# Mutating an antibody Fv against the antitoxin HigA-1

The target was the antitoxin HigA-1 from Rhodospirillaceae: MYKLNREPTHPGVILKEFFLEPNNISVLAFAAEAGLSRKHLSQIVNGHAGITPDTAVRIAAVIGNTAQFWMNGQTAYDLWHAEKRLAEGKPVRRNAFAIKRRDEAA

The starting binder was an antibody Fv: VH: EVQLVESGGGLVQPGGSLRLSCAASEFKNDHYLASWVRQAPGKGLEWVSVIFMAPLLDYADSVKGRFTISRDSSKNTLYLQMNSLRAEDTAVYYCARQESPGTFAYWGQGTLVTVSS VL: DIQMTQPPSPLFASVGDRVTITCRASQSVSKVLAWYQQKPGKAPKLLIYKASDLESGVPSRFSGSGSETEFTLTISSLQPDDFATYYCQQSFSMMYTFGQGTKVEIK

Predicted structure:
């Protein structure tokens, strides 16, 4: 049973809107500092490519925040889209094997 | 005019918990960054945490694992859950909003948190 | 972390003086630097953002300059209302950092 929330903002769009554009930092300049190609970073900030762990570390170093911030954003975005695809496809039976967990004390 | 009002401060023992709230008079949209900034008595300003929306958030190293920032856009309210409080957490806590990234143009009045035996 | 350093406090001045407060960043912050004024018991008040842009409602006697690692706040003719503590703050990184503050006191 899958209930879709609002689509999360792509973390690359966050990078563009809150860090690059307001500070007049070009994609070219940021890519050079982060050791990324201009084309790859352009795809990220336009929401066409995901942020990988390697890319997250590089972005975080240049921005001065944490790689976890960027990975959390990417994970939320990817999970939302994966849940959307599942909801549109064949149903998956919840708890099909009735696996009992340690934290569910009898 | 946008007004930010903090509440929930008080006296608490070390190891205790408090939840701070920051209510806004009006936000036109939810497309902004919000932060908590604290100031120990007689000291300078220290950034504590920032949130766009969960899970797009971050913390200063000094509070990571103990503090949790959240927001409820339906109530225009920002929260800071503070657990495992220490004496060095004693400060006035301000909420601040960044509608223009890189600037804290809107500040609340602050709420005092005192952590003492 | 980007450390922000301001000169030792206090800075003594008289009404009418030109007052200059400097701020140095441990690494380049481009022009992503703000200046705040704080009076006792009050929240900080934004004066300058983007190193040189004056916030609405702030008197024109306040000005900012600089880029990269060195920044200056100038009060062209100090008024009685300007005796306060002034903080610089970088927001180039999301781990925002403030200078320790420079208190402007009456000579």
């Amino acid at each position: 049973m899958y209930k879709l929330n609002r689509e999360p903002t792509h973390p690359g769009v966050i990078l563009k809107e809150f860090f690059l554009e307001p500070n007049n930092i070009s994609v070219l300049a940021f890519a050079a500092e982060a050791g990324l190609s201009r084309k790859h970073l352009s795809q990220i900030v336009n929401g066409h490519a995901g942020i990988t762990p390697d890319t997250a570390v590089r972005i975080a170093a240049v921005i001065g925040n944490t790689a976890q911030f960027w990975m959390n954003g990417q994970t939320a975005y990817d999970l939302w889209h994966a849940e959307k695809r599942l909801a549109e496809g064949k149903p998956v039976r919840r708890n099909a094997f009735a696996i009992k967990r340690r934290d569910e004390a009898a | 005019e946008v007004q930010l009002v903090e509440s929930g401060g008080g006296l608490v023992q070390p190891g205790g918990s408090l939840r701070l709230s920051c209510a806004a008079s009006e936000f036109k949209n939810d497309h902004y960054l919000a932060s908590w900034v604290r100031q120990a008595p007689g000291k300078g300003l220290e950034w504590v945490s920032v949130i766009f929306m969960a899970p797009l958030l971050d913390y200063a190293d000094s509070v990571k694992g103990r503090f949790t920032i959240s927001r409820d856009s339906s109530k225009n309210t920002l929260y800071l859950q503070m657990n495992s409080l220490r004496a060095e957490d004693t400060a006035v806590y301000y909420c601040a909003r960044q509608e223009s990234p890189g600037t804290f143009a809107y500040w609340g009045q602050g709420t005092l948190v005192t952590v003492s035996s | 972390d980007i450390q922000m350093t301001q000169p030792p406090s206090p800075l003594f001045a008289s009404v009418g003086d030109r007052v200059t407060i400097t701020c140095r960043a441990s690494q380049s912050v481009s022009k992503v630097l703000a200046w705040y004024q704080q009076k006792p018991g009050k929240a900080p008040k934004l004066l300058i953002y983007k190193a040189s842009d004056l916030e609405s409602g702030v008197p024109s006697r306040f000005s900012g300059s600089g880029s990269e690692t060195e920044f200056t706040l100038t009060i062209s003719s100090l008024q009685p209302d300007d005796f306060a503590t002034y903080y610089c703050q970088q927001s180039f990184s999301m781990m925002y950092t403030f200078g320790q503050g420079t208190k402007v006191e009456i000579k």

The site comprised target loop residues between Y2 and T9, a mostly helical stretch from P11 to N23, and a second stretch from I63 to A76. Binder residues are marked HC (heavy chain) or LC (light chain), and target residues have no prefix. Numbering is sequential along each chain. All structures and outcomes here were computed, and none was measured in an assay.

## HC L56->M

The mutant HC L56->M, in CDR-H2, ranked higher than the starting design and became the parent sequence. With leucine, the antibody could not be placed reliably on the target. Methionine settled among P11, I14, F69, W70 and G73, suggesting that its flexible, unbranched chain suited this hydrophobic pocket.

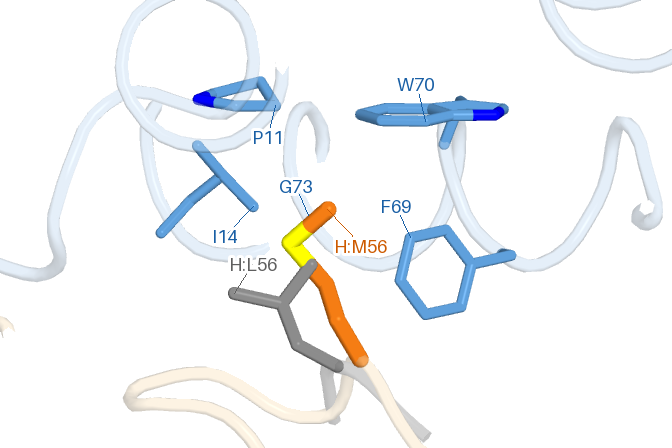
HC L56->M, with the old side chain gray, the new one orange, and target residues P11, I14, F69, W70 and G73 blue. These views use one predicted model apiece and draw its polar contacts as dashes; some don't hold up in repeat predictions, and the text doesn't count them.

## HC S100->N

Predicted affinity held steady with HC S100->N, in CDR-H3, and the parent sequence stayed. Serine had only grazed F18, and asparagine found no lasting partner, so little seemed to be at stake.

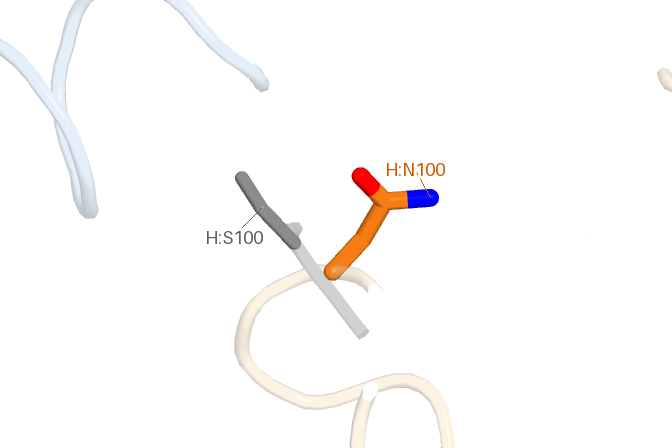
HC S100->N, with the old binder laid onto the new pose.

## HC M56->F / LC V32->H

HC M56->F / LC V32->H was predicted to be harmful and was discarded. HC M56 had filled its pocket and LC V32 had rested against N23, but the mutant had no reliable pose. A rigid ring may have crowded the pocket, although the histidine could also have been responsible.

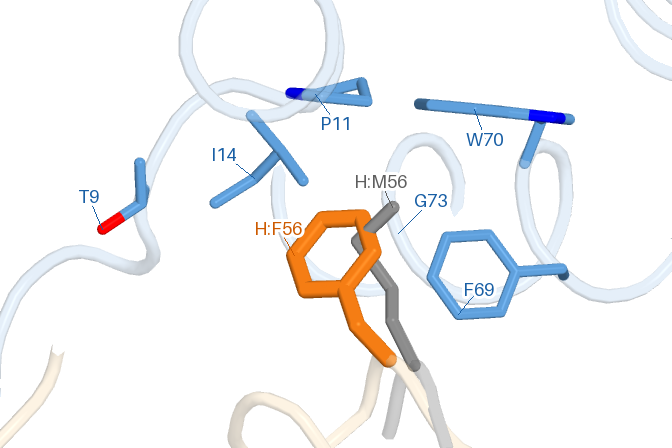
HC M56->F, with T9, P11, I14, F69, W70 and G73.

## HC H31->K

HC H31->K, in CDR-H1, left the ranking about the same and was not kept. Histidine had brushed T9, E17 and F18, whereas lysine brushed only F18, forming no salt bridge with E17. Elsewhere, HC D58 gained a hydrogen bond to the T66 backbone and HC L33 lost its packing against F18, changes that may have cancelled out.

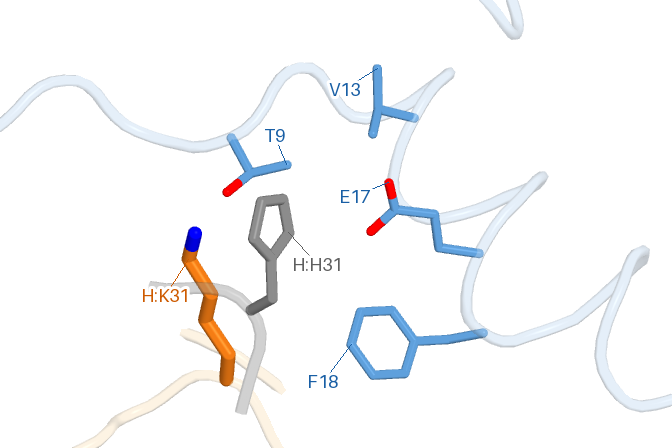
HC H31->K, with T9, V13, E17 and F18.

## HC M56->V / HC L57->M / LC V32->F

This triple mutant ranked level with the parent sequence, which was retained. HC V56 kept only F69 of the pocket contacts, HC M57 skimmed F69 as leucine had, and LC F32 reached I25 as well as N23. The pose shifted, bringing HC H31 against F18, HC F52 against T9 and HC D58 into a hydrogen bond with the T66 backbone. These gains may have offset the emptier pocket.

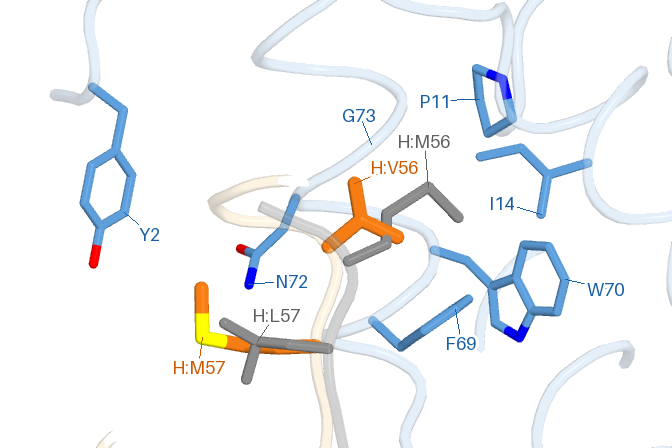
HC M56->V / HC L57->M, with target residues including P11, I14, F69 and W70.

## HC D30->L / HC P101->V

HC D30->L / HC P101->V was predicted to be harmless but was not adopted. In a shifted pose, HC position 30 lost its faint contact with R6, while HC position 101 traded a light touch on P22 for packing against F18 and F19. The added hydrophobic contact brought no net gain.

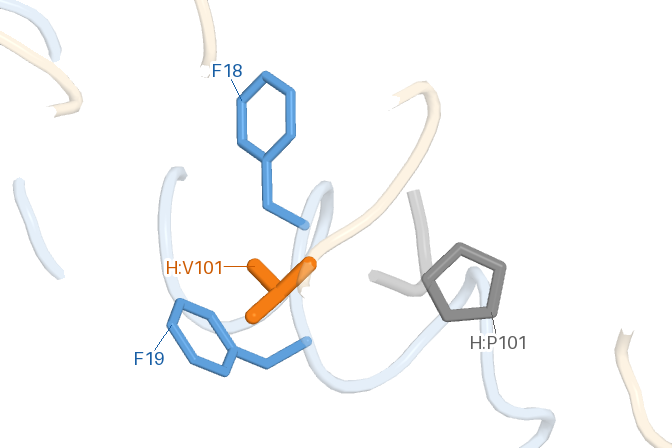
HC P101->V beside F18 and F19, with the old binder laid onto the new pose.

## HC M53->D / LC V32->N

Predicted affinity hardly moved with HC M53->D / LC V32->N, and neither mutation was kept. Methionine had only grazed T9, whereas aspartate formed a salt bridge with R6. LC N32 lay against N23 as valine had. The cost of stripping water from the charges may have consumed the bridge's benefit.

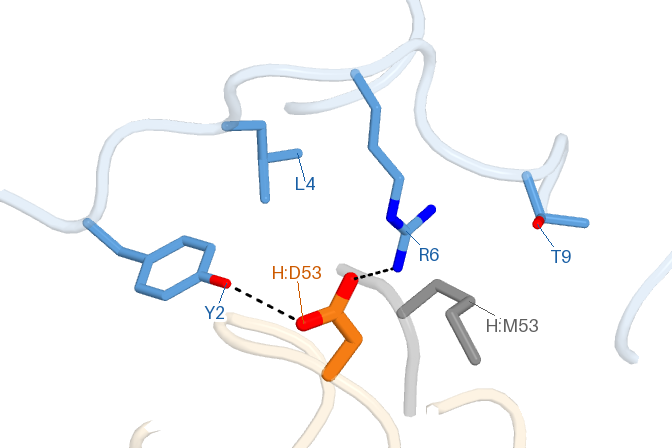
HC M53->D, with Y2, L4, R6 and T9.

## HC A54->L / LC S30->N

The mutant HC A54->L / LC S30->N was expected to bind about as well as the parent sequence and was set aside. Leucine lay against Y2, where alanine had just reached A76. Asparagine replaced serine's glancing contacts with N23 and N24 by a hydrogen bond to the N23 backbone. These closer contacts did not explain the unchanged ranking.

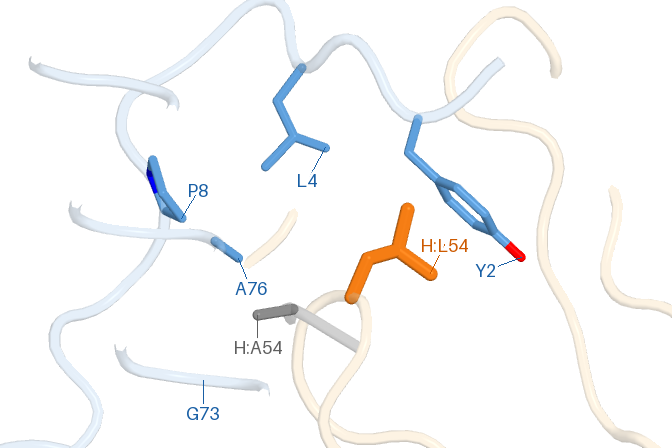
HC A54->L, with Y2, L4, P8, G73 and A76.

## HC L57->W

HC L57->W made no appreciable difference to the ranking and was dropped. Leucine had skimmed F69, and the much larger tryptophan merely skimmed F69 and N72, apparently finding no cavity to fill.

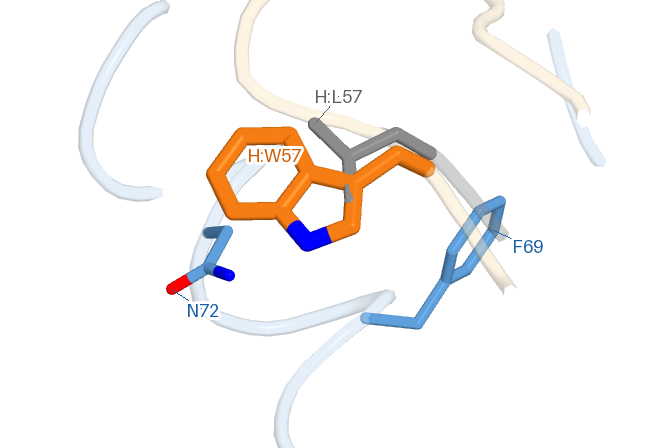
HC L57->W, with F69 and N72.

## HC D30->E

HC D30->E was predicted to be neutral, leaving the parent sequence in place. Aspartate had scarcely reached R6, while the longer glutamate lay against it and formed a salt bridge. Again, pairing with this arginine seemed to add little.

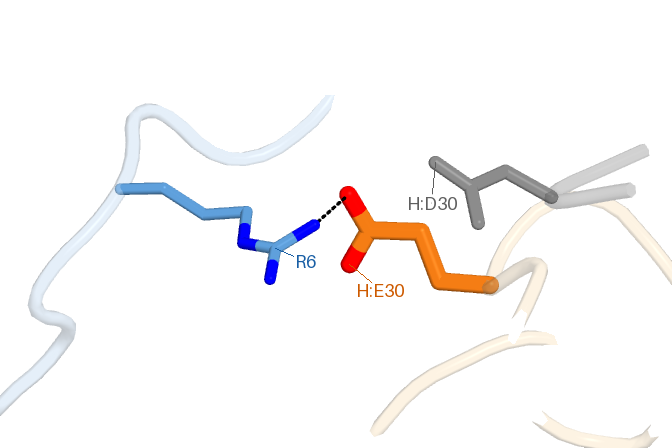
HC D30->E beside R6, with the old binder laid onto the new pose.

## HC F52->Y / HC L57->T

Predicted affinity rose sharply with HC F52->Y / HC L57->T, and this mutant became the parent sequence. Tyrosine kept phenylalanine's contacts with F18 and F69 but lost I14. Threonine lightly touched T66 and N72 in addition to F69.

The clearest gain lay next door, where HC D58 now hydrogen-bonded to T66 and packed against T66 and F69. The pair may have let CDR-H2 seat more closely, but neither mutation could be credited alone.

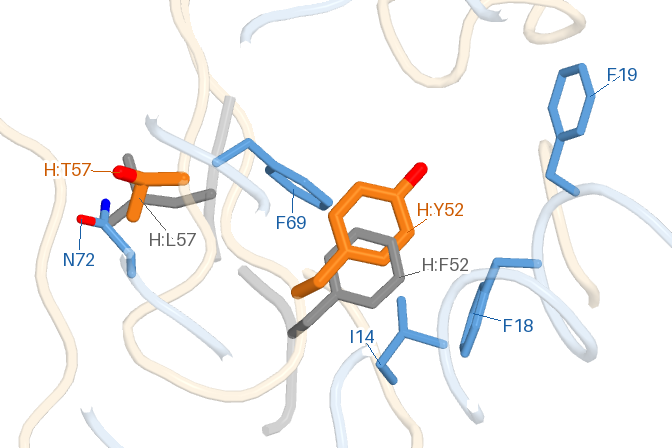
HC F52->Y / HC L57->T, with I14, F18, F19, F69 and N72.

## HC M53->D

Made alone in the new parent sequence, HC M53->D ranked lower and was rejected. Methionine by now packed against T9 and I14, and aspartate exchanged this for a salt bridge with R6 and a hydrogen bond to the T9 backbone. The mutation had perhaps been tolerated earlier because methionine then had little packing to lose.

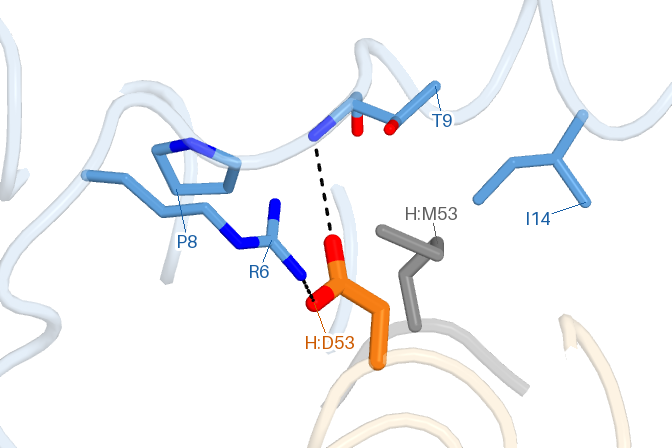
HC M53->D, with R6, P8, T9 and I14.

## HC D58->Y / LC F92->Y

The mutant HC D58->Y / LC F92->Y was expected to be a far weaker binder and was discarded. HC D58 had hydrogen-bonded to the side chain and backbone of T66 and lain against F69, while LC F92 had rested on N23 and I25. No dependable pose remained. Replacing a compact hydrogen-bond acceptor with a bulky ring was a plausible cause, though the LC mutation could not be excluded.

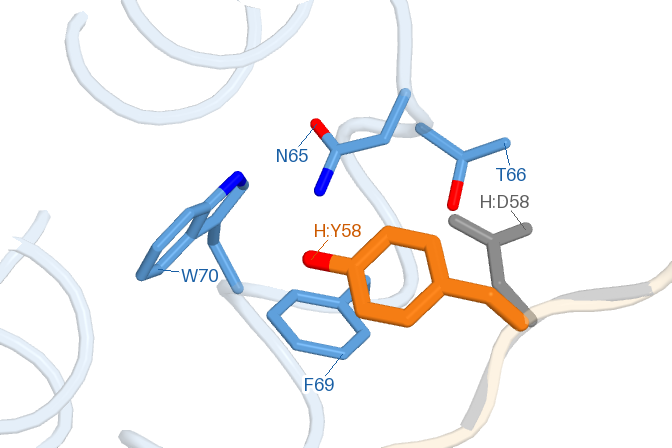
HC D58->Y near N65, T66, F69 and W70, with the mutant laid onto the earlier pose.

## HC S100->K / HC G102->N / LC F92->I

Together, these mutations were predicted to be helpful, and all three entered the parent sequence. HC K100, like serine, had no steady partner, while HC N102 brushed F18 and F19 where glycine had made no lasting contact. LC I92 gave up N23 and I25 for a light touch on I63.

Elsewhere, HC A54 came against Y2, and LC M94 formed a backbone-to-backbone hydrogen bond with I63. The benefit may therefore have been indirect, and could not be assigned to one mutation.

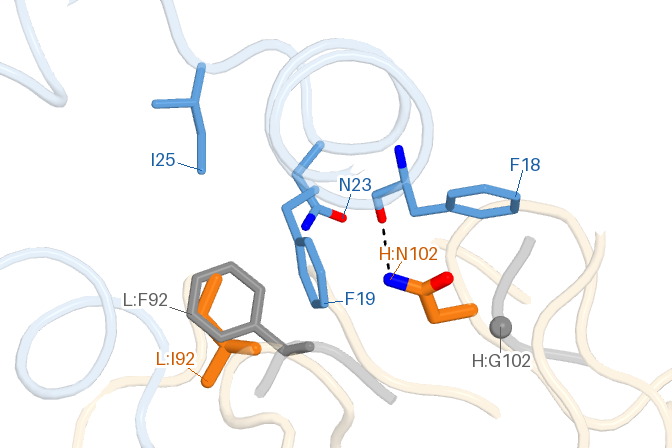
LC F92->I / HC G102->N, with F18, F19, N23 and I25.

## LC S30->Y

LC S30->Y, in CDR-L1, ranked alongside the parent sequence and was not kept. Neither side chain made steady contact with the target, which probably explained the indifference.

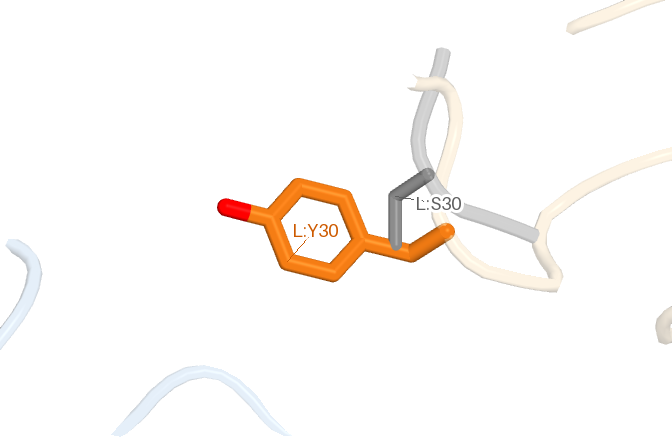
LC S30->Y, with no target residue near enough to draw.

## HC P55->F

HC P55->F left predicted affinity essentially unchanged, and proline stayed. Packing moved from Y2 and N72 to L4, G73 and A76, and HC K100 came against E17. The binder's backbone hydrogen bond to N72 survived, and the two sets of packing contacts appeared to be of similar worth.

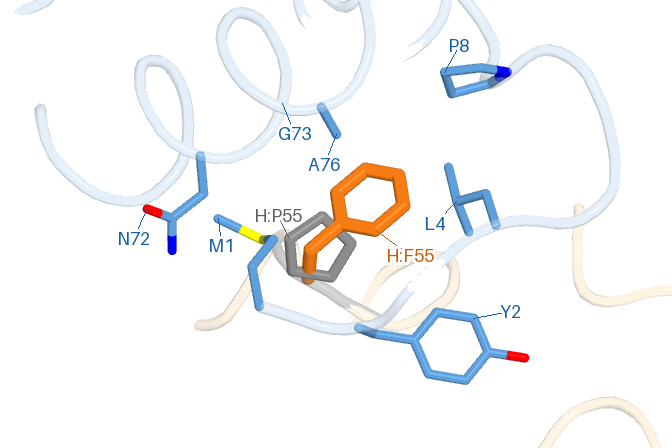
HC P55->F, with target residues including Y2, L4, N72, G73 and A76.

## HC H31->D / HC M53->D / LC M94->L

Predicted affinity fell with this triple mutant, and it was rejected. HC H31 had hydrogen-bonded to E17 and lain against F18, whereas aspartate put a like charge near E17. HC D53 kept L4 and formed a salt bridge with R6 but lost methionine's packing against R6 and P8. LC L94 retained F19, N65 and F69 but lost the backbone bond to I63. Any of these changes could have contributed.

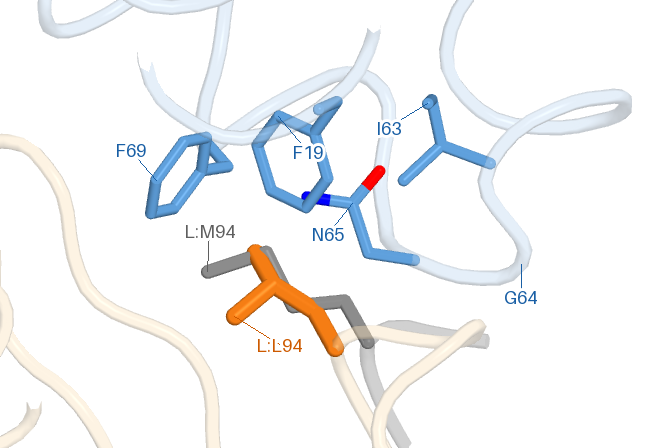
LC M94->L, with F19, I63, G64, N65 and F69.

## The resulting design

The best design carried HC F52->Y / HC L56->M / HC L57->T / HC S100->K / HC G102->N / LC F92->I. It ranked far higher than the start, and its interface was predicted with moderate confidence.

Its sequence was: VH: EVQLVESGGGLVQPGGSLRLSCAASEFKNDHYLASWVRQAPGKGLEWVSVIYMAPMTDYADSVKGRFTISRDSSKNTLYLQMNSLRAEDTAVYYCARQEKPNTFAYWGQGTLVTVSS VL: DIQMTQPPSPLFASVGDRVTITCRASQSVSKVLAWYQQKPGKAPKLLIYKASDLESGVPSRFSGSGSETEFTLTISSLQPDDFATYYCQQSISMMYTFGQGTKVEIK

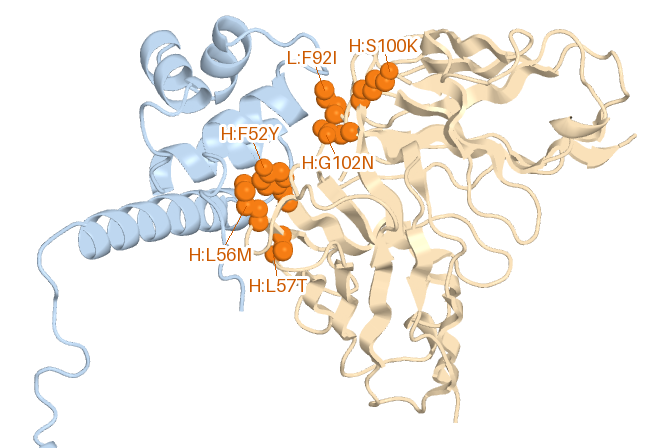
The whole complex, with the target pale blue, the binder pale orange and the mutated side chains as orange spheres.

## What the target wanted from a binder

The predictions favored an interface centered on CDR-H2. Flexible, hydrophobic HC M56 filled the pocket lined by P11, I14, F69 and W70, aromatic HC Y52 covered I14 and F18 while hydrogen-bonding to T9, and nonpolar HC M53 lay along L4, R6 and P8. Beside the small HC T57, HC D58 hydrogen-bonded to N65 and T66. On the flanks, HC H31 supplied a hydrogen-bond partner for E17, and LC M94 combined hydrophobic packing with a backbone bond to I63.

The predictions disfavored trading established packing at HC position 53 for a salt bridge. Aromatic rings at HC positions 56 and 58, and an acid facing E17, also looked best avoided, although each was seen only alongside other mutations. Extra bulk or salt bridges at the periphery brought no predicted gain.